User: The target is a DUF2203 domain-containing protein from Terriglobus: MRTFTLPEAHTLLPVLDSLLQRAQAAATVATTRENALRGLSQAIFLSGGLRVDLPEVARIKAEHAAAISEAKDTLEEISSIGVEVHDLAAGLLEFPFQLEDEIVMLCWLQGDKNITQWHKAEAGWDERQPLDDRFTRGDRPQ

The starting antibody Fv, numbered sequentially along each chain, is: VH: QVQLVQSGAEVKKPGASVKVSCKAFGYTFTDYLIHWVRQAPGQGLEWVGWIIARSGVTNYAQKFQGRVTMTRDTSISTAYMELSRLRSDDTAVYYCARSEIIRLALDIWGQGTMVTVSS VL: DIQMTQSPSSVSASVGDRVTIACRASESIDNLLNWYQQRPGKAPQLLIYAASSLQSGVPSRFSGSGSGTDFTLTINSLQPEDFATYYCQQIYVNEQTFGGGTKLEIK

The two are predicted to dock like this:
């Protein structure tokens, strides 16, 4: 598992924020198109197939598929950096960090200037704690 | 040898657009960011933005938002910067430079492209 | 935006001198500061990253120090090729900014 020092994680925040925004926008488009297709499908069913606009349906399906692919590709890029997406919509990221003999998770909320919290790997997001001086001792991966 | 090679100088009129290219050699293009930095004659460095070579995700300085478009073609390891609605104060040398994602330090720079905007 | 203020704007020194260039951030940027050298007519070159880490191939007479808001670049035993303009850069926030530069003139 790739781990990060606190300075490394801080350097990544602008890049991750940009990737998150792309993934979030794509996910929003995907949801909107999925709802539109669901609504059209119900209207076609209730009308017995009357007034189907096939080019419009095809366009919505293509936009849905493109948005799904874009969200997936962007999330995979974030994951390939070694960062975990805890909640895409809320912009919650976790960074593996080597704390002495243990790997813990640094926790970042999109919009925050820096990383201020952590939790144990087996704990959940709601069990975050403020960073302490163990995290700023300057250990670097070598 | 790792290097970035930029397209040649451009002379443009106000209101036009310019597109500068930046071709990467000697490294895996998709593992890095490409930044664009400009320098007006006799002035300091000004960051324009960056593009993640792998995904095409961009981040632009607020001053250029709405006028700049950064793109890349991974098949030829080339990044592009297009600046529209040019005005005389856009006259500058435009540099591309790469950075690692984790470090954001501009360790390799292109030779620069002079863009002159005059009526 | 984080503003980067360099001082002095220019300095004259002799070969062999020790020169110190300052860079101040308008708010804390931890150690997320880079230094660049630009010789006349050339592209900039990276000297220092992470405030104090020397880039590969950069002579050991260059050193960087500082954290938070106050940073310095020091050149020990100035050489003729060190005639250049020096820029700091913060990378702490999305809107990256450079200092205004310090022109080093060799007497």
């Amino acid at each position: 598992m790739r781990t990060f020092t606190l300075p490394e994680a801080h350097t990544l925040l602008p890049v991750l924020d940009s990737l998150l925004q792309r993934a979030q926008a794509a996910a929003t488009v995907a949801t909107t198109r999925e709802n539109a297709l669901r609504g059209l499908s119900q209207a076609i069913f209730l009308s017995g197939g009357l007034r189907v606009d096939l080019p419009e349906v095809a366009r919505i399906k293509a936009e849905h598929a493109a948005a799904i692919s874009e969200a997936k590709d962007t999330l995979e890029e974030i994951s390939s950096i070694g960062v975990e997406v805890h909640d895409l919509a809320a912009g919650l990221l976790e960074f593996p960090f080597q704390l002495e003999d243990e790997i813990v998770m640094l926790c970042w909320l999109q919009g925050d200037k820096n990383i201020t919290q952590w939790h144990k790997a087996e704990a959940g997001w709601d069990e975050r704690q403020p960073l302490d001086d163990r995290f700023t001792r300057g250990d670097r991966p070598q | 040898q790792v290097q970035l090679v930029q397209s040649g100088a451009e002379v443009k009129k106000p209101g036009a657009s310019v597109k500068v290219s930046c071709k990467a050699f000697g490294y895996t293009f998709t593992d890095y960011l490409i930044h664009w930095v400009r320098q007006a004659p006799g002035q300091g460095l000004e960051w324009v933005g960056w593009i993640i070579a792998r995904s095409g995700v961009t981040n632009y300085a607020q001053k250029f938002q709405g006028r700049v478009t950064m793109t890349r073609d991974t098949s030829i390891s080339t990044a592009y910067m297009e600046l529209s609605r040019l005005r005389s104060d856009d006259t500058a040398v435009y540099y591309c430079a790469r950075s690692e994602i984790i470090r954001l330090a501009l360790d390799i720079w292109g030779q620069g492209t002079m863009v002159t905007v005059s009526s | 935006d984080i503003q980067m203020t360099q001082s002095p704007s220019s300095v004259s020194a002799s070969v062999g001198d020790r020169v110190t260039i300052a860079c101040r951030a308008s708010e804390s940027i931890d150690n997320l500061l880079n230094w660049y050298q630009q010789r006349p007519g050339k592209a900039p070159q990276l000297l220092i990253y992470a405030a104090s880490s020397l880039q590969s191939g950069v002579p050991s007479r260059f050193s960087g120090s500082g954290s938070g808001t106050d940073f310095t670049l020091t050149i020990n035993s100035l050489q003729p090729e060190d005639f250049a303009t020096y820029y700091c850069q913060q990378i702490y926030v999305n809107e990256q900014t450079f200092g205004g530069g310090t022109k080093l003139e060799i007497k």

All structures and binding changes here are computed predictions, not laboratory measurements.

The first trial changes VL tyrosine 92, which grazes target Pro14, Lys113 and Asn114, to arginine. How does binding change?

Reply: Predicted binding improves. Arg92 rests against target His10 and Lys113 and hydrogen-bonds to Asn114 and the Lys113 backbone. Its long, flexible side chain probably reaches acceptors that tyrosine misses. This variant becomes the parent, the design to beat.

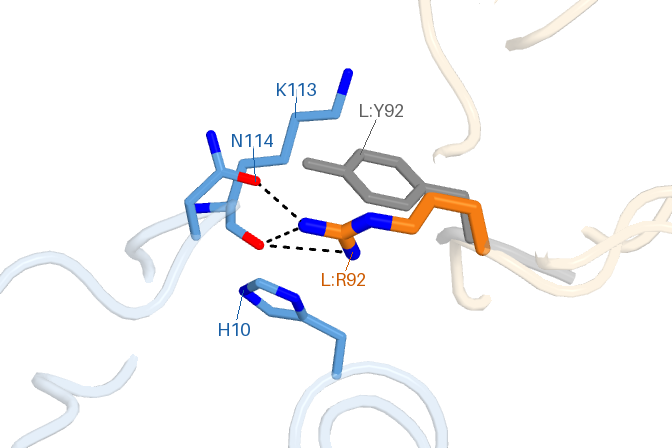
VL tyrosine 92 (gray) to arginine (orange), with target His10, Lys113 and Asn114 (blue). Only one of the repeated predictions is pictured each time, with dashes for its possible hydrogen bonds; the text follows the consensus of the predictions, so the two can differ.

User: Is changing that hydrogen-bonding VL arginine 92 to phenylalanine likely to hurt?

Reply: No, the modelled interaction stays about the same. Phe92 lies against target Lys113 without arginine's hydrogen bonds. VL Asn94 gains one to target Asp17, which may compensate. The parent keeps arginine.

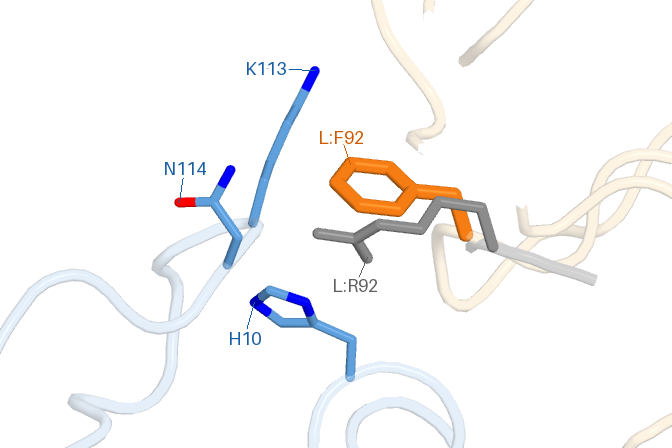
VL arginine 92 to phenylalanine, with target His10, Lys113 and Asn114.

User: VL serine 28 brushes target Lys113. Does changing it to proline tighten or loosen binding?

Reply: Seemingly neither, in the prediction. Pro28 has no lasting target contact, and serine probably offers little to lose. The parent stands.

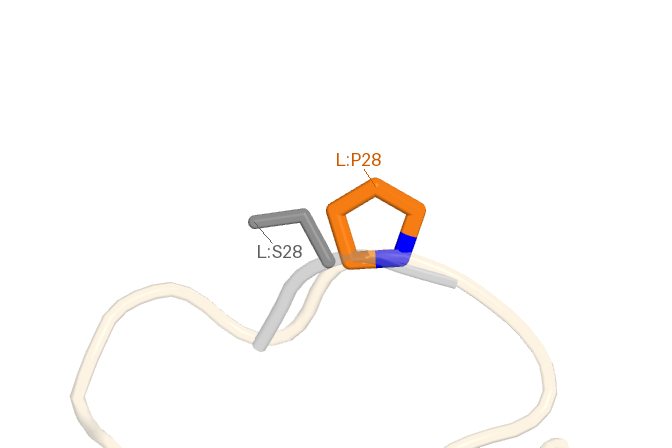
VL serine 28 to proline, with no target residue near enough to draw.

User: VH leucine 104 sits against target Thr11. Which way does binding move with a substitution to threonine?

Reply: Predicted binding stays roughly flat, so leucine remains. The shorter Thr104 only skims target Thr11, and VH Ile102 loses target Phe4, suggesting that leucine's packing contributes little.

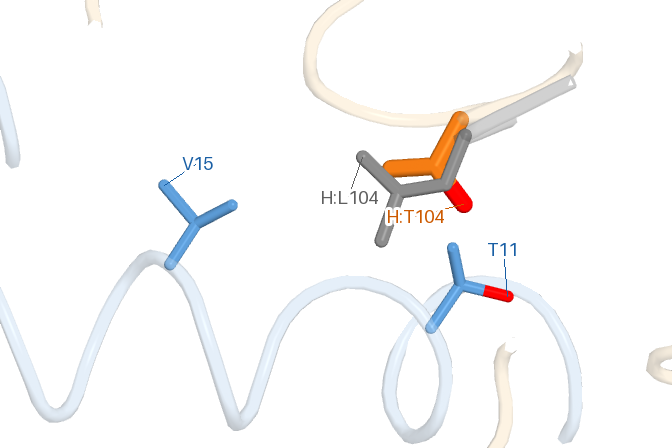
VH leucine 104 to threonine, with target Thr11 and Val15.

User: VL aspartate 30 hardly reaches target His10. Would changing it to glutamate strengthen binding?

Reply: Yes, it is predicted to, and this becomes the parent. Glu30 packs against target Pro7 and His10 and hydrogen-bonds to the histidine. The extra methylene likely brings the same charge within reach. VL Leu32 shifts from target His10 to Pro7, while VL Arg92 stops packing against target Lys113 but keeps its hydrogen bonds.

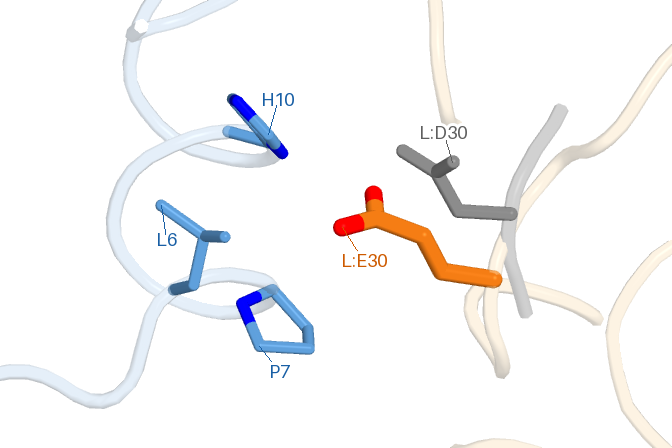
VL aspartate 30 to glutamate, with target Leu6, Pro7 and His10.

User: VH Leu33 grazes target Val15, and VH Arg54 leans on target Glu77. What happens with leucine 33 to asparagine plus arginine 54 to aspartate?

Reply: Predicted binding deteriorates sharply, and the parent stays. No reliable bound arrangement emerges, so contacts cannot explain the drop. Aspartate might repel target Glu77, and asparagine might suit the nonpolar Val15 poorly, but neither substitution can be singled out.

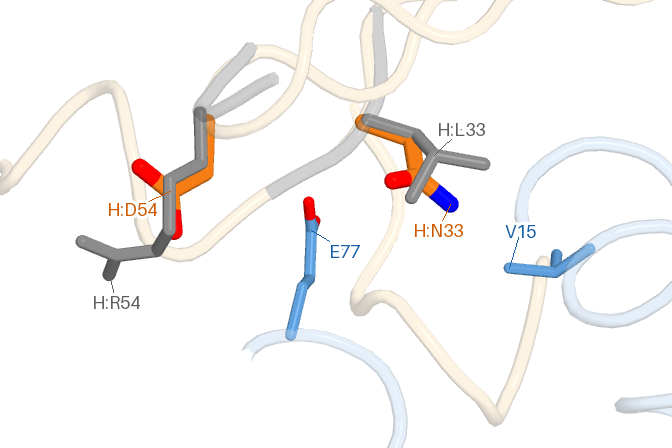
VH leucine 33 to asparagine and arginine 54 to aspartate, overlaid on the parent's pose, with target Val15 and Glu77.

User: VL arginine 92 still touches target His10 and bonds to Lys113 and Asn114. Is a change to threonine likely to hurt?

Reply: Yes, predicted binding weakens, so arginine stays. Thr92 merely brushes target Pro14 and Lys113. It is probably too short to supply either arginine's hydrogen bonds or phenylalanine's packing.

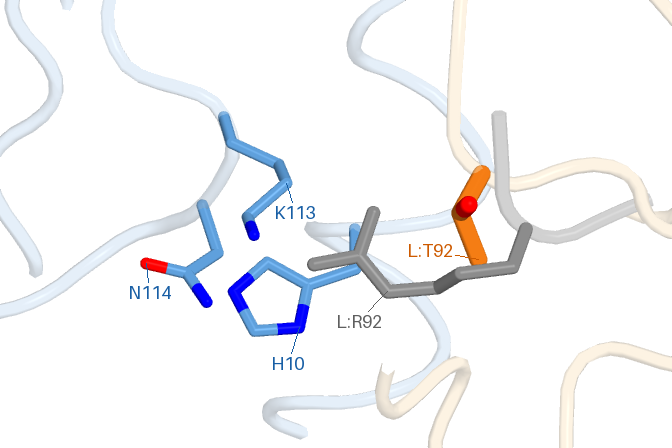
VL arginine 92 to threonine, with target His10, Lys113 and Asn114.

User: Does changing VH leucine 104, resting on target Thr11, to glutamine tighten or loosen binding?

Reply: It tightens greatly in the prediction, giving a new parent. Gln104 hydrogen-bonds to the backbone of target Thr11. The VL Ile91 backbone also bonds to that threonine, and VL Asn31 meets target Pro7. The amide likely satisfies a backbone group that leucine cannot bond to and threonine cannot reach.

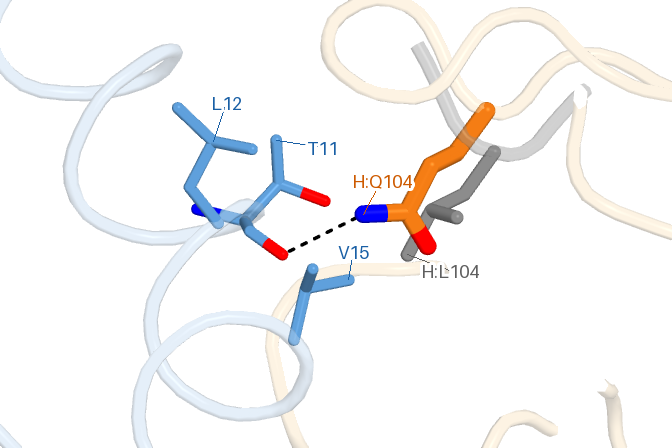
VH leucine 104 to glutamine, with target Thr11, Leu12 and Val15.

User: VH isoleucine 52 contacts target Leu19. Where does binding go with a change to leucine?

Reply: Essentially nowhere, as modelled, and the parent is retained. Leu52 touches target Leu19 and Glu77, and the VH Thr58 backbone bonds to target Ser18. However, VL Ile91 loses its bond to target Thr11, so gains and losses may cancel.

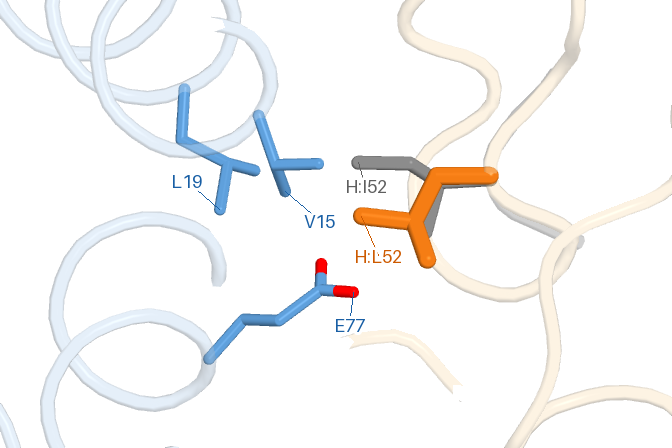
VH isoleucine 52 to leucine, with target Val15, Leu19 and Glu77.

User: VL Val93 lightly touches target Pro14 and Lys113. Would VL valine 93 to glycine, together with VH isoleucine 52 to leucine, strengthen binding?

Reply: Yes, computed binding strengthens, and both enter the parent. VH Leu52 and Thr58 make the same gains, now with the VL Ile91 bond intact, and VH Leu33 settles against target Val15. Gly93 only grazes target Pro14, which VL Asn94 no longer packs against. Since leucine alone changes little, glycine seems to matter, perhaps by letting its loop relax, though it may need the leucine.

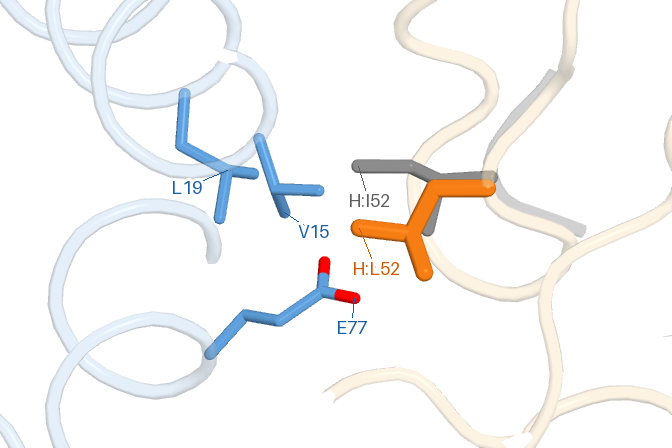
VH isoleucine 52 to leucine in the paired variant, with target Val15, Leu19 and Glu77.

User: VH Asn59 skims target Pro14, and VL Glu27 forms a salt bridge with target Lys113. How does binding respond to asparagine 59 to alanine plus glutamate 27 to glutamine?

Reply: No clear change is predicted, and neither is kept. Both new residues lack stable target contacts, and VH Leu33 eases off target Val15. The salt bridge may be worth little, as is common where water competes.

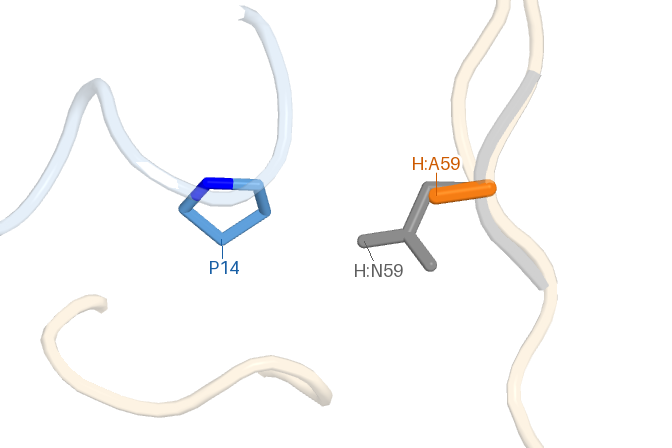
VH asparagine 59 to alanine, with target Pro14.

User: VH Gln104 bonds to the target's Thr11 backbone, and VL Leu32 contacts target Pro7 and Thr11. Would glutamine 104 to tyrosine with leucine 32 to valine hurt?

Reply: Yes, weaker binding is expected, so the parent holds. Tyr104 keeps the backbone bond and adds target Val15, but Val32 and VL Asn31 both lose target Pro7. VH Leu52 and Ile102 also lose target Glu77 and Phe4, respectively. Tyrosine's bulk, valine's shorter reach or both could be responsible.

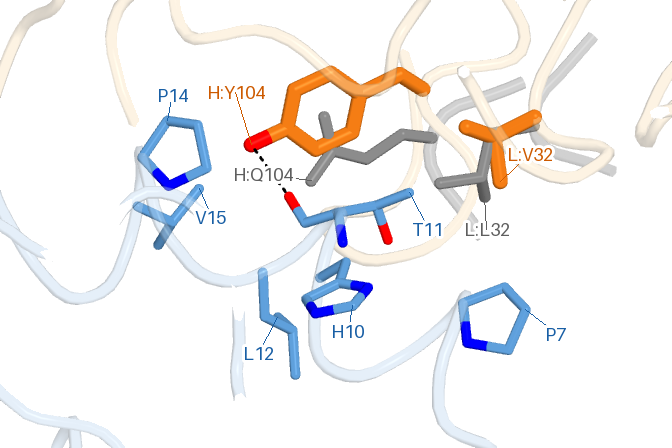
VH glutamine 104 to tyrosine and VL leucine 32 to valine, with target residues including Pro7, Thr11 and Val15.

User: VL isoleucine 91 bonds through its backbone to target Thr11. Is binding tighter or looser after a change to histidine?

Reply: Apparently neither, as computed, so isoleucine stays. His91 keeps that bond and adds packing and a side-chain hydrogen bond to the same threonine. The cost of stripping water from histidine may offset these gains.

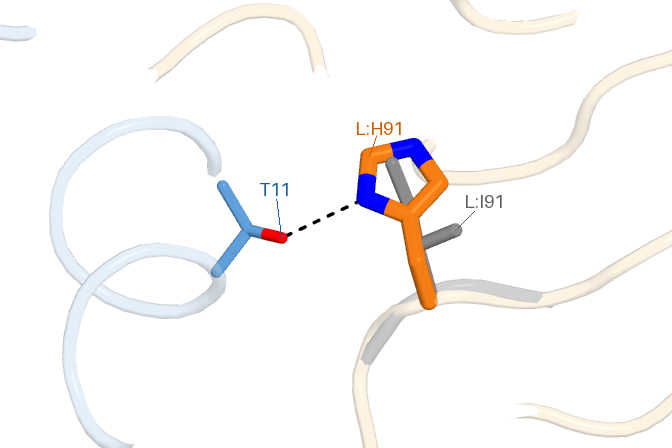
VL isoleucine 91 to histidine, with target Thr11.

User: VH serine 55 hydrogen-bonds to target Glu77 and, through its backbone, to target Arg22. Which way does a change to glutamine move binding?

Reply: Predicted binding stays about level, and serine remains. Gln55 keeps the backbone bond, trades the Glu77 bond for bonds to target Arg22 and Thr74, and packs more widely. VH Arg54 gains a salt bridge to target Glu77. The contacts do not explain the lack of benefit.

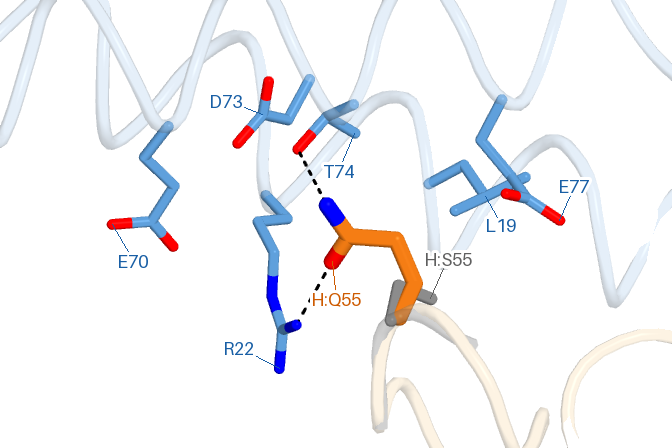
VH serine 55 to glutamine, with target residues including Leu19, Arg22, Thr74 and Glu77.

User: VH arginine 54 lies against target Glu77. Would changing it to histidine make binding stronger?

Reply: No, modelled binding is much the same, leaving the parent unchanged. His54 touches and hydrogen-bonds to target Glu77, so a full positive charge seems unnecessary here.

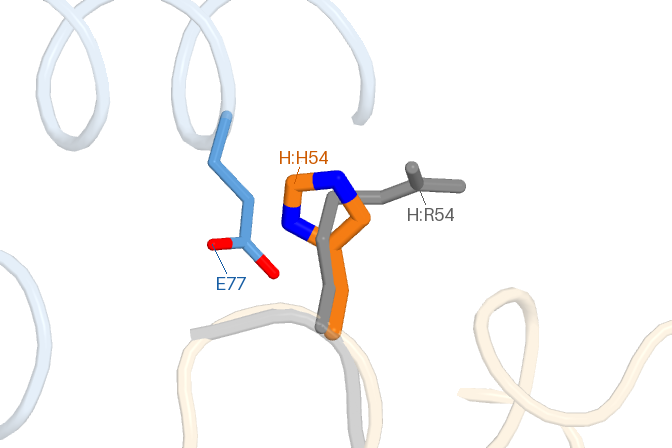
VH arginine 54 to histidine, with target Glu77.

User: What is the effect of changing VL glutamate 27, salt-bridged to target Lys113, to aspartate?

Reply: Predicted binding hardly shifts, and glutamate stays. The shorter Asp27 makes no consistent target contact, again suggesting that the bridge is dispensable.

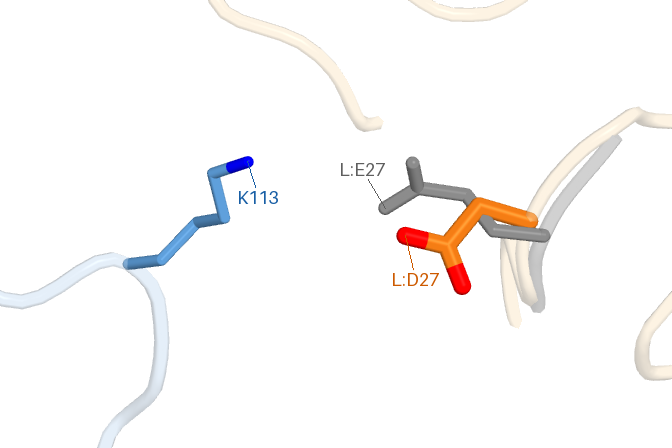
VL glutamate 27 to aspartate, with target Lys113.

User: Which design is best overall, and what does this target want?

Reply: The best is the current parent: VH: QVQLVQSGAEVKKPGASVKVSCKAFGYTFTDYLIHWVRQAPGQGLEWVGWILARSGVTNYAQKFQGRVTMTRDTSISTAYMELSRLRSDDTAVYYCARSEIIRQALDIWGQGTMVTVSS VL: DIQMTQSPSSVSASVGDRVTIACRASESIENLLNWYQQRPGKAPQLLIYAASSLQSGVPSRFSGSGSGTDFTLTINSLQPEDFATYYCQQIRGNEQTFGGGTKLEIK

It carries VH isoleucine 52 to leucine and leucine 104 to glutamine, with VL aspartate 30 to glutamate, tyrosine 92 to arginine and valine 93 to glycine. It is predicted to bind far better than the start, with a confidently modelled interface.

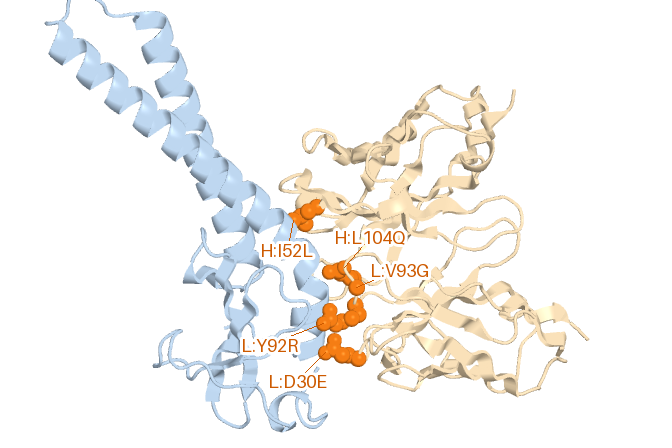
The final complex, with the target pale blue, the binder pale orange and the substituted side chains as orange spheres.

The predictions favor long polar side chains that reach hydrogen-bond partners: above all VH Gln104 at the target's Thr11 backbone, then VL Glu30 at target His10 and VL Arg92 at target Lys113 and Asn114, although phenylalanine does about as well at 92. They also favor VL Gly93 paired with VH Leu52.

Nonpolar side chains supply much of the modelled packing. VH Leu33, Trp50, Leu52 and Val57 cover the target helix around Val15 and Leu19, VH Ile101 and Ile102 meet target Ile81, Phe4 and Leu12, and VL Leu32 covers target Pro7 and Thr11.

The predictions disfavor threonine at VL 92, VH Asn33 combined with Asp54, and VH Tyr104 combined with VL Val32. They give little reward for the VL 27 salt bridge or for extra contacts at VL 91 and VH 55.